# Engineering a minibinder against an 8-oxo-dGTP diphosphatase

The target was an 8-oxo-dGTP diphosphatase from the Microgenomates group, possibly a single domain of the full protein. Its binding site spanned a helix, neighboring strands and loops, with nonpolar side chains bordered by charged ones.

Target sequence: MRKFAVAAVIRQGNKILLHQRSMSSRGQAGKWENAGGEVENDETPEQAIVREIMEELNVVFVPGKILYEDDFENGEDVWHVMVFGGTITGSPKIVSEEISMSLKWYEISKLNEVDLASYTRQDFLKFGWVK

Starting binder, 64 residues: NEEEEEKAYEVLKELLKLIFKKKGRKKMSEEELTEYLEKQGYSKNFIKSVIRIIKDTPLKKVLL

Folding the sequences together gives this model.
Amino acid sequence: MRKFAVAAVIRQGNKILLHQRSMSSRGQAGKWENAGGEVENDETPEQAIVREIMEELNVVFVPGKILYEDDFENGEDVWHVMVFGGTITGSPKIVSEEISMSLKWYEISKLNEVDLASYTRQDFLKFGWVK
Amino acid sequence: NEEEEEKAYEVLKELLKLIFKKKGRKKMSEEELTEYLEKQGYSKNFIKSVIRIIKDTPLKKVLL
């Protein structure tokens, strides 16, 4: 089945905002990643990422350009993932502790030291932010 | 000013919540947004500021 996902690289200067996946998460629990989620029926990718960021972080995400997109297989599904760069307005906060256990602004130069989710590390490898 | 800009982004957050609740994620025309905000009691100048933010950023792809 073909599915669509979006993620946001939320940037402020030389830092990006990551959230730490809750320990109750299915897969990659406790790892750090870009906020995002599945694109729902009846919405565009831009609507999806703005919605996801508001639902997870309670801020308005202003989507910029897509930094990366690709397909990958996961079981019987083929996912198309779109990673947006962009900015936020306001002060982000955890909306649901079932989704996020922590938020932090990380300097891009220090991302090698972060316990990143596997797919997030792969993205940052492509951006040249990790080794 | 900074206080008015912050207020504009709070209004944008409310507009986005409205769009996300709608079945089919129906966008609103510039005229519909203006009428809605006038009904909420916002000044014409403030409404112009909100509309300009939408049009000058990628948020137009979400709201318009």
């Amino acid at each position: 089945m073909r599915k669509f996902a979006v993620a946001a690289v939320i940037r402020q200067g030389n830092k990006i905002l990551l959230h730490q996946r809750s320990m109750s998460s299915r897969g990659q629990a406790g790892k750090w990643e870009n906020a995002g989620g599945e694109v729902e029926n009846d919405e565009t990718p831009e609507q999806a990422i703005v919605r996801e960021i508001m639902e997870e972080l309670n801020v308005v995400f202003v989507p910029g350009k897509i930094l990366y997109e690709d397909d990958f297989e996961n079981g019987e599904d083929v996912w198309h993932v779109m990673v947006f760069g962009g900015t936020i307005t306001g002060s982000p906060k955890i909306v649901s502790e079932e989704i996020s256990m922590s938020l932090k602004w990380y300097e891009i130069s220090k991302l090698n030291e972060v316990d990143l989710a596997s797919y997030t590390r792969q993205d940052f490898l492509k951006f040249g932010w990790v080794k | 000013n900074e206080e008015e800009e912050e207020k504009a982004y709070e209004v944008l957050k409310e507009l986005l919540k409205l769009i996300f609740k709608k079945k089919g994620r129906k966008k609103m025309s510039e005229e519909e947004l203006t009428e809605y905000l006038e009904k909420q009691g916002y000044s014409k100048n403030f409404i112009k500021s909100v509309i300009r933010i939408i049009k000058d950023t990628p948020l137009k792809k979400v709201l318009l």

The binder presented its first and fourth helices to a patch formed by target V50, M54, V60 and V62, while a loop reached the acidic target residues E40, D42 and E43. All structures and outcomes were computed rather than measured, with each effect judged by comparing predicted interfaces. Each candidate was built from, and compared with, the best design up to that point, called the working design.

## L12I

The model estimated that L12I boosted binding. Neither side chain at this position in the binder's first helix made a steady target contact, so the contacts did not explain the gain. The substitution entered the working design.

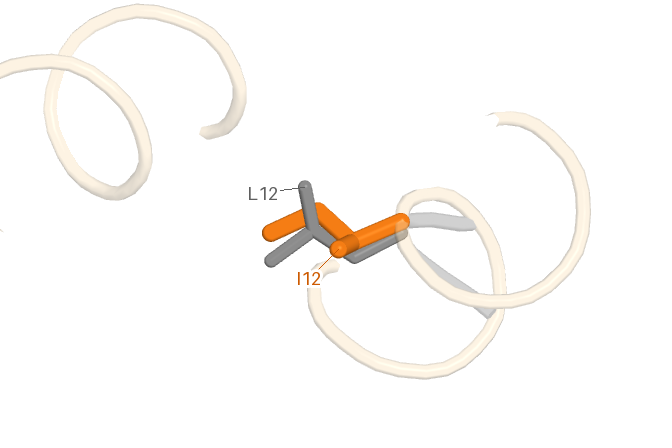
L12I, with the old side chain gray and the new one orange; target residues, blue in these close-ups, are too distant to appear here. These views use one predicted model apiece and draw its polar contacts as dashes; the text goes by what most predictions agree on, which may be fewer bonds.

## G24K

With G24K present, the binder's hold was predicted to loosen. Glycine and lysine alike only grazed target D42 from this loop position, and no salt bridge formed. Binder V62 gained contact with target V50, leaving the loss without a clear cause. Glycine stayed.

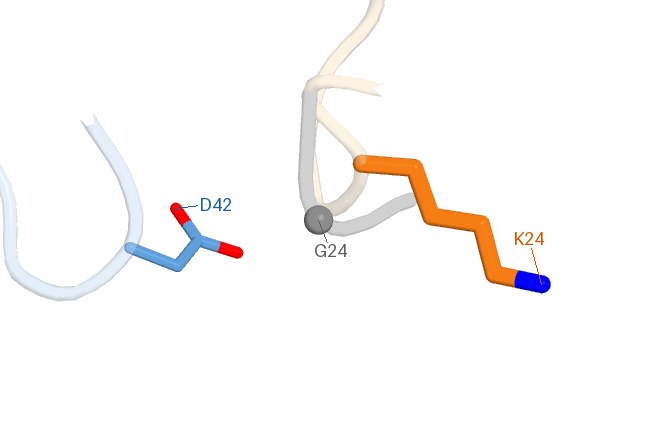
G24K near target D42, with the old binder overlaid on the new pose.

## F20A

The F20A variant showed a predicted loss of affinity. The phenylalanine, in the first helix, had lain across target Q47, V50, R51 and M54, and without it the binder could not be placed reliably. A methyl group probably covered too little of that surface, and F20 was retained.

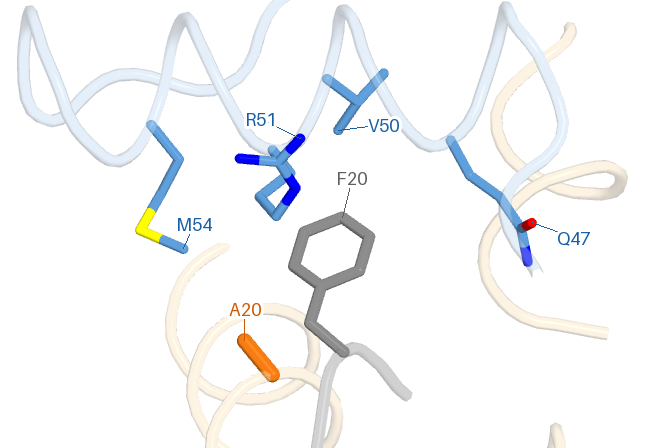
F20A beside target Q47, V50, R51 and M54.

## K13P

When K13P was made, predicted recognition of the target deteriorated sharply. Binder K13 had rested against target M54 and V60 and hydrogen-bonded to the backbone of target N58. No dependable pose emerged with proline, which lacks an amide hydrogen and probably disrupted the first helix. The candidate was discarded.

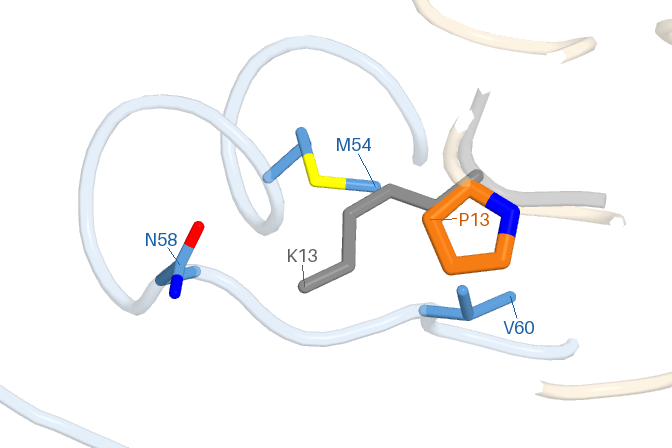
K13P beside target M54, N58 and V60.

## L59E

Against the working design, L59E was predicted to give a far poorer binder. This leucine of the fourth helix had nestled against target V60 and V62, whereas the variant's placement was uncertain. Burying a carboxylate against two valines would be costly, a likely reason for the loss. Leucine stayed.

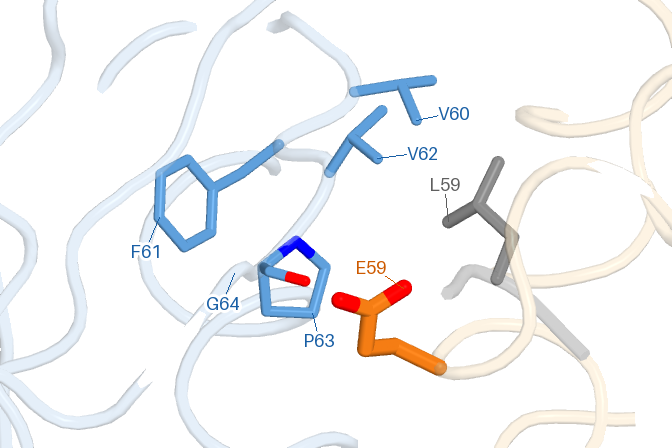
L59E near target V60, V62 and P63, with the variant overlaid on the earlier pose.

## L16P

The model estimated that L16P greatly diminished binding, and it found no convincing arrangement for the complex. Binder L16 had met target V50, M54 and V60 at the center of the nonpolar patch. Proline presumably both removed that packing and distorted the first helix, so leucine was kept.

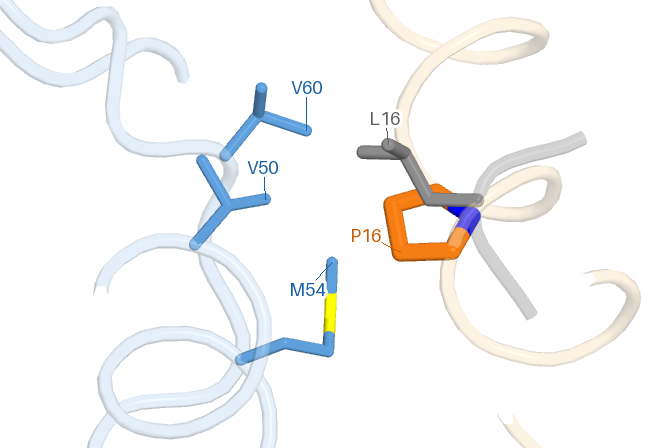
L16P facing target V50, M54 and V60.

## V62K

With V62K present, the predicted hold loosened greatly. The binder's valine, in the fourth helix, had sat against target E46 and Q47. Although lysine could in principle pair with E46, no reliable pose was found, suggesting that a long, charged side chain fitted poorly. The substitution was dropped.

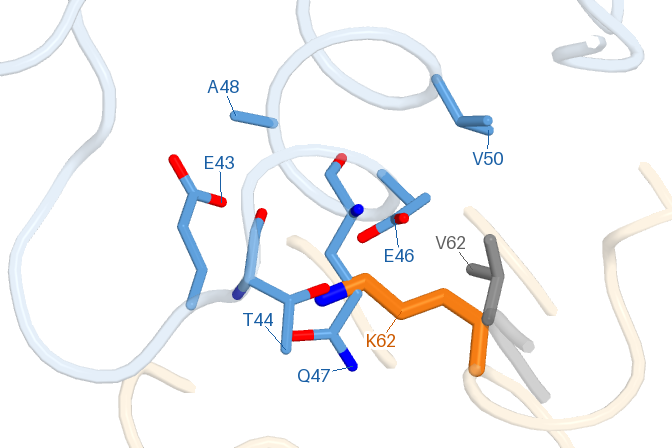
V62K near target E46, Q47 and V50, with the variant overlaid on the earlier pose.

## R25T

The R25T variant had about the same predicted affinity. In the binder's loop, R25 had formed salt bridges with target E40 and E43, touched D42 and made a backbone hydrogen bond to Q47. Threonine kept no steady contact, while binder V62 gained one with target V50.

Exposed salt bridges often contribute little, and the arginine's closeness to the like-charged target R51 may have offset their benefit. With no advantage to threonine, R25 remained.

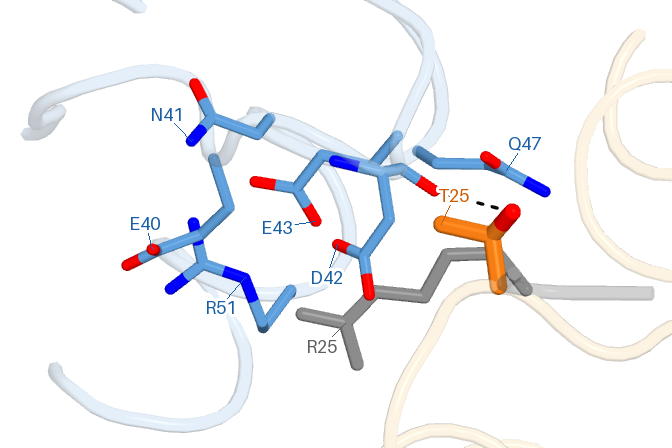
R25T near target E40, D42, E43, Q47 and R51.

## V62A

When V62A was made, predicted recognition deteriorated, though less than with lysine. The binder could no longer be positioned with confidence. Alanine probably offered too little surface to target E46 and Q47, so the two variants together pointed to a medium-sized, uncharged side chain. Valine stayed.

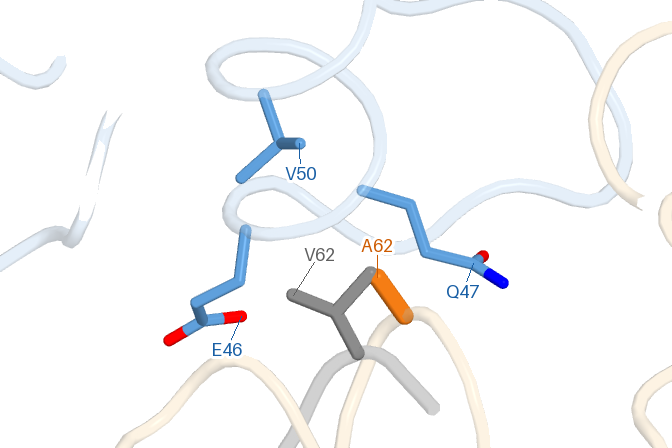
V62A beside target E46, Q47 and V50.

## K13F

Against the working design, K13F was predicted to give a better binder. Phenylalanine gave up the hydrogen bond to the target N58 backbone but lay against target M54, N58, V59 and V60, and binder V62 gained contact with target V50. Broader nonpolar coverage apparently outweighed the lost bond, and unlike proline, phenylalanine could preserve the helix. It was carried forward.

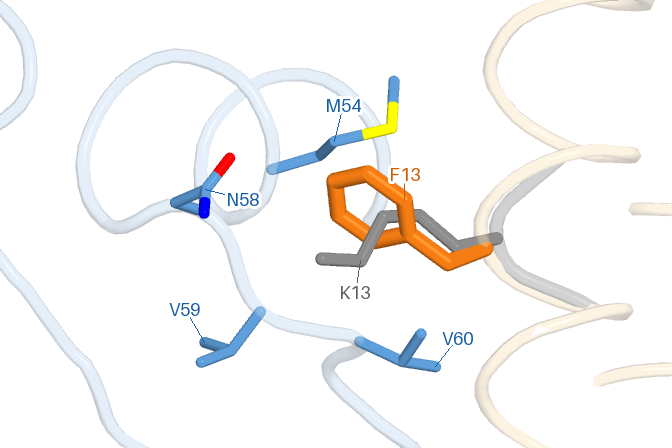
K13F against target M54, N58, V59 and V60.

## P58G

The model estimated that P58G greatly boosted binding. Proline, at the start of the binder's fourth helix, had pressed against target V62 and P63, which glycine only brushed. Meanwhile binder T57 gained contact with target V62, and binder Y9 traded target V60 for that same valine. Removing the rigid ring may have let its neighbors settle more favorably. G58 joined the working design.

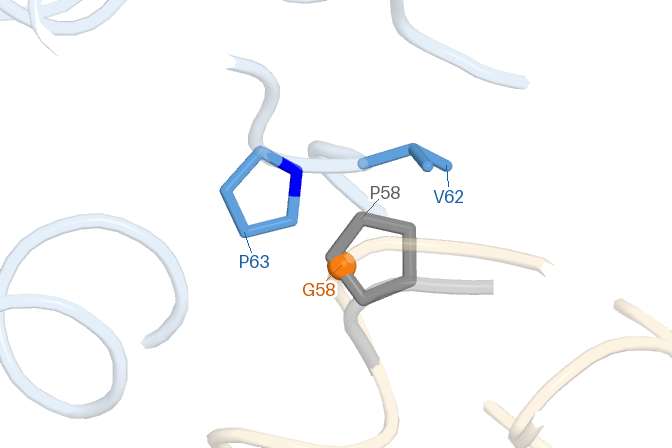
P58G beside target V62 and P63.

## F20Y

With F20Y present, the hold was predicted to loosen. Tyrosine hydrogen-bonded to the backbone of target Q47 and still touched Q47, R51 and M54, but lost target V50. The new bond may not have repaid the cost of taking a hydroxyl out of water. Phenylalanine was retained.

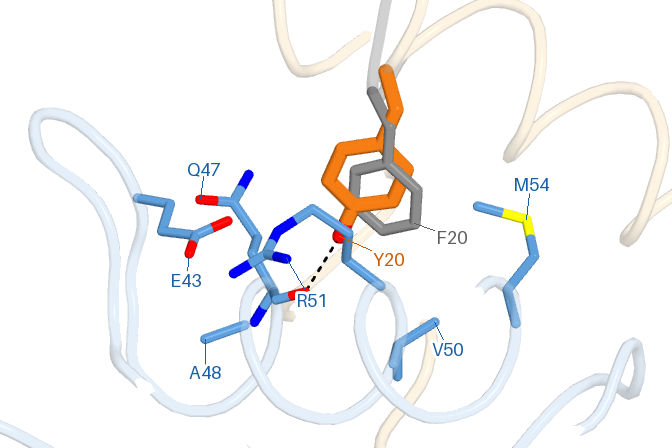
F20Y among target Q47, V50, R51 and M54.

## T57W+G58L+V62T

The T57W+G58L+V62T variant showed a large loss of predicted affinity and had no trustworthy pose. Binder T57 and G58 had lain beside target V62, while binder V62 had met target E46, Q47 and V50, with a backbone hydrogen bond to Q47. Added bulk at the first two positions or added polarity at the third could have been responsible, but their effects could not be separated. None was kept.

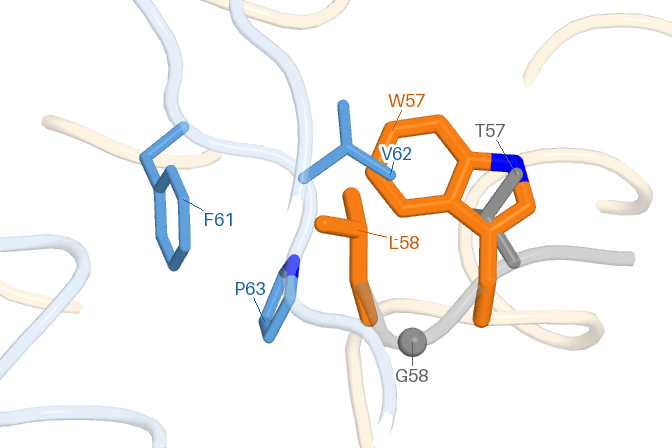
T57W and G58L near target F61, V62 and P63, with the variant overlaid on the earlier pose.

## I19L+G24K+K27P

When I19L+G24K+K27P was made, predicted recognition improved. Binder positions 19, in the first helix, and 27, in the loop, only skimmed target Q47 before and after. Position 24 exchanged a backbone hydrogen bond to target D42 for a glancing contact. Elsewhere, binder Y9 and I12 gained contact with target V60, while binder R25 lost its packing against target E43 and binder V62 its hydrogen bond to target Q47.

All three were carried forward, though none could be credited individually. G24K alone had been unfavorable in an earlier design, so it was either helped by its new context or outweighed by its partners.

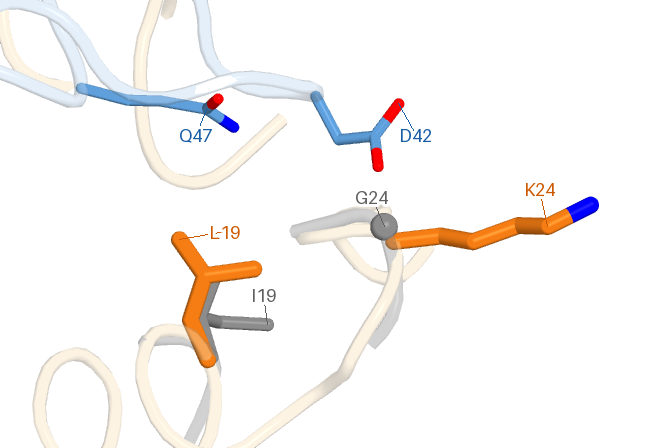
G24K and I19L near target D42 and Q47.

## K61R

Against the working design, K61R was predicted to leave binding essentially unchanged. Both residues reached from the fourth helix to target E46, and arginine added a salt bridge. As at binder position 25, a peripheral charge pair seemed to matter little. Lysine stayed.

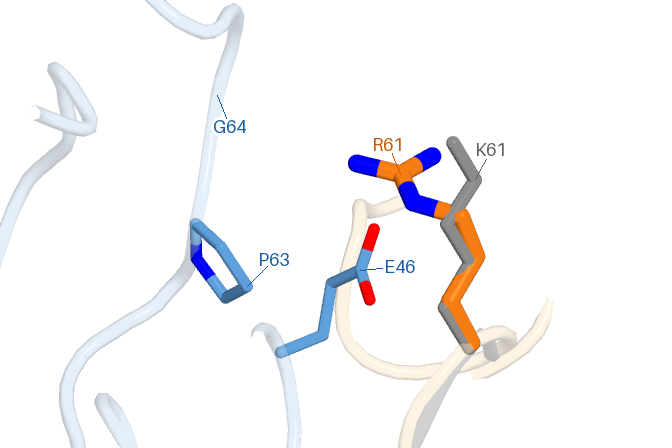
K61R near target E46, P63 and G64.

## F13H+L16A+L59E

The model estimated that F13H+L16A+L59E greatly diminished binding, and the pose became uncertain. The three original residues had together covered target V50, M54, N58, V59, V60, V62 and P63, and each replacement was smaller or more polar. L59E had been very damaging alone, so the cost of the other two was unknown. The candidate was discarded.

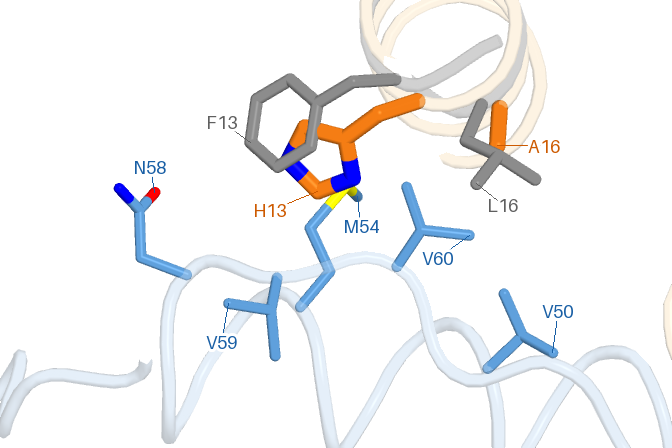
F13H and L16A near target V50, M54, N58, V59 and V60, with the variant overlaid on the earlier pose.

## F20Y in the updated working design

With F20Y present in this background, the predicted hold again loosened. This time tyrosine kept contact with target Q47, V50, R51 and M54 and hydrogen-bonded to the backbones of Q47 and R51. Loss of V50 therefore could not explain both results, whereas a poorly tolerated hydroxyl could. F20 remained.

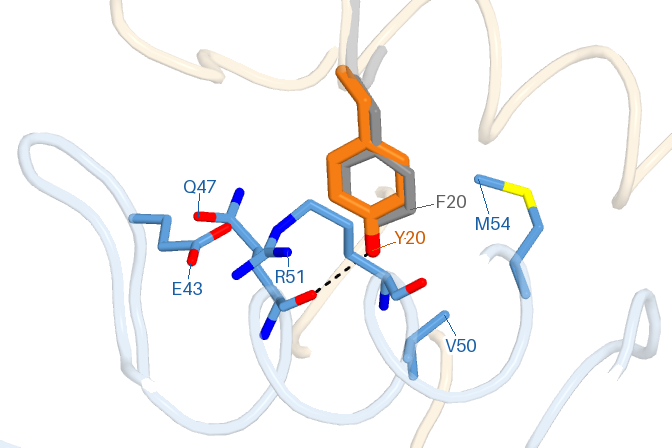
F20Y beside target E43, Q47, V50, R51 and M54.

## T57L

The T57L variant showed a large predicted loss of affinity. Like threonine, leucine touched target V62 from the loop before the fourth helix, and binder V62 regained its backbone hydrogen bond to target Q47. However, binder Y9 lost contact with target V62, I12 with target V60, and L59 with target P63. The larger side chain may have wedged these neighbors away. Threonine was kept.

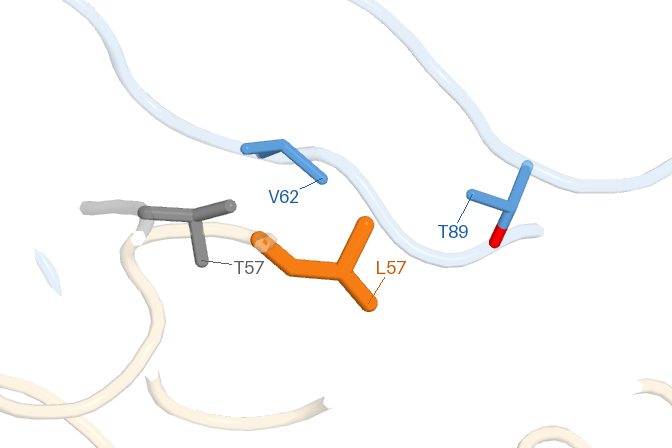
T57L near target V62 and T89.

## The resulting design

The best design carried L12I+K13F+I19L+G24K+K27P+P58G. It was predicted to bind far better than the starting binder, and its interface was modelled with confidence.

Final binder: NEEEEEKAYEVIFELLKLLFKKKKRKPMSEEELTEYLEKQGYSKNFIKSVIRIIKDTGLKKVLL

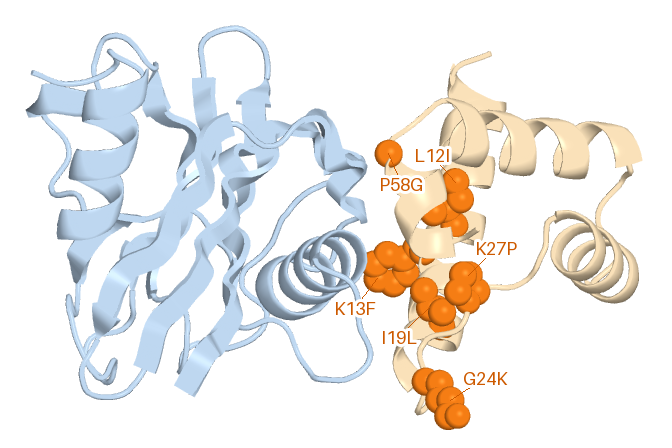
The final complex, with the target pale blue, the binder pale orange and the side chains that differ from the start shown as orange spheres.

## What the target wanted from a binder

The predictions favored continuous nonpolar coverage of target V50, M54, V60 and V62. The binder's first helix supplied phenylalanines at 13 and 20 with leucine at 16 between them, flanked by Y9, I12 and K17. Position 20 preferred phenylalanine to both alanine and tyrosine. The fourth helix supplied L59 against the target strand and valine at 62 against target E46, Q47 and V50.

Near target V62 and P63, the predictions favored small residues, with threonine at binder position 57 and glycine at 58. They disfavored proline within the first helix, charge at binder positions 59 and 62, alanine at 62 and extra bulk at 57. Salt bridges at the rim made little difference, and added hydrogen bonds did not guarantee better predicted binding.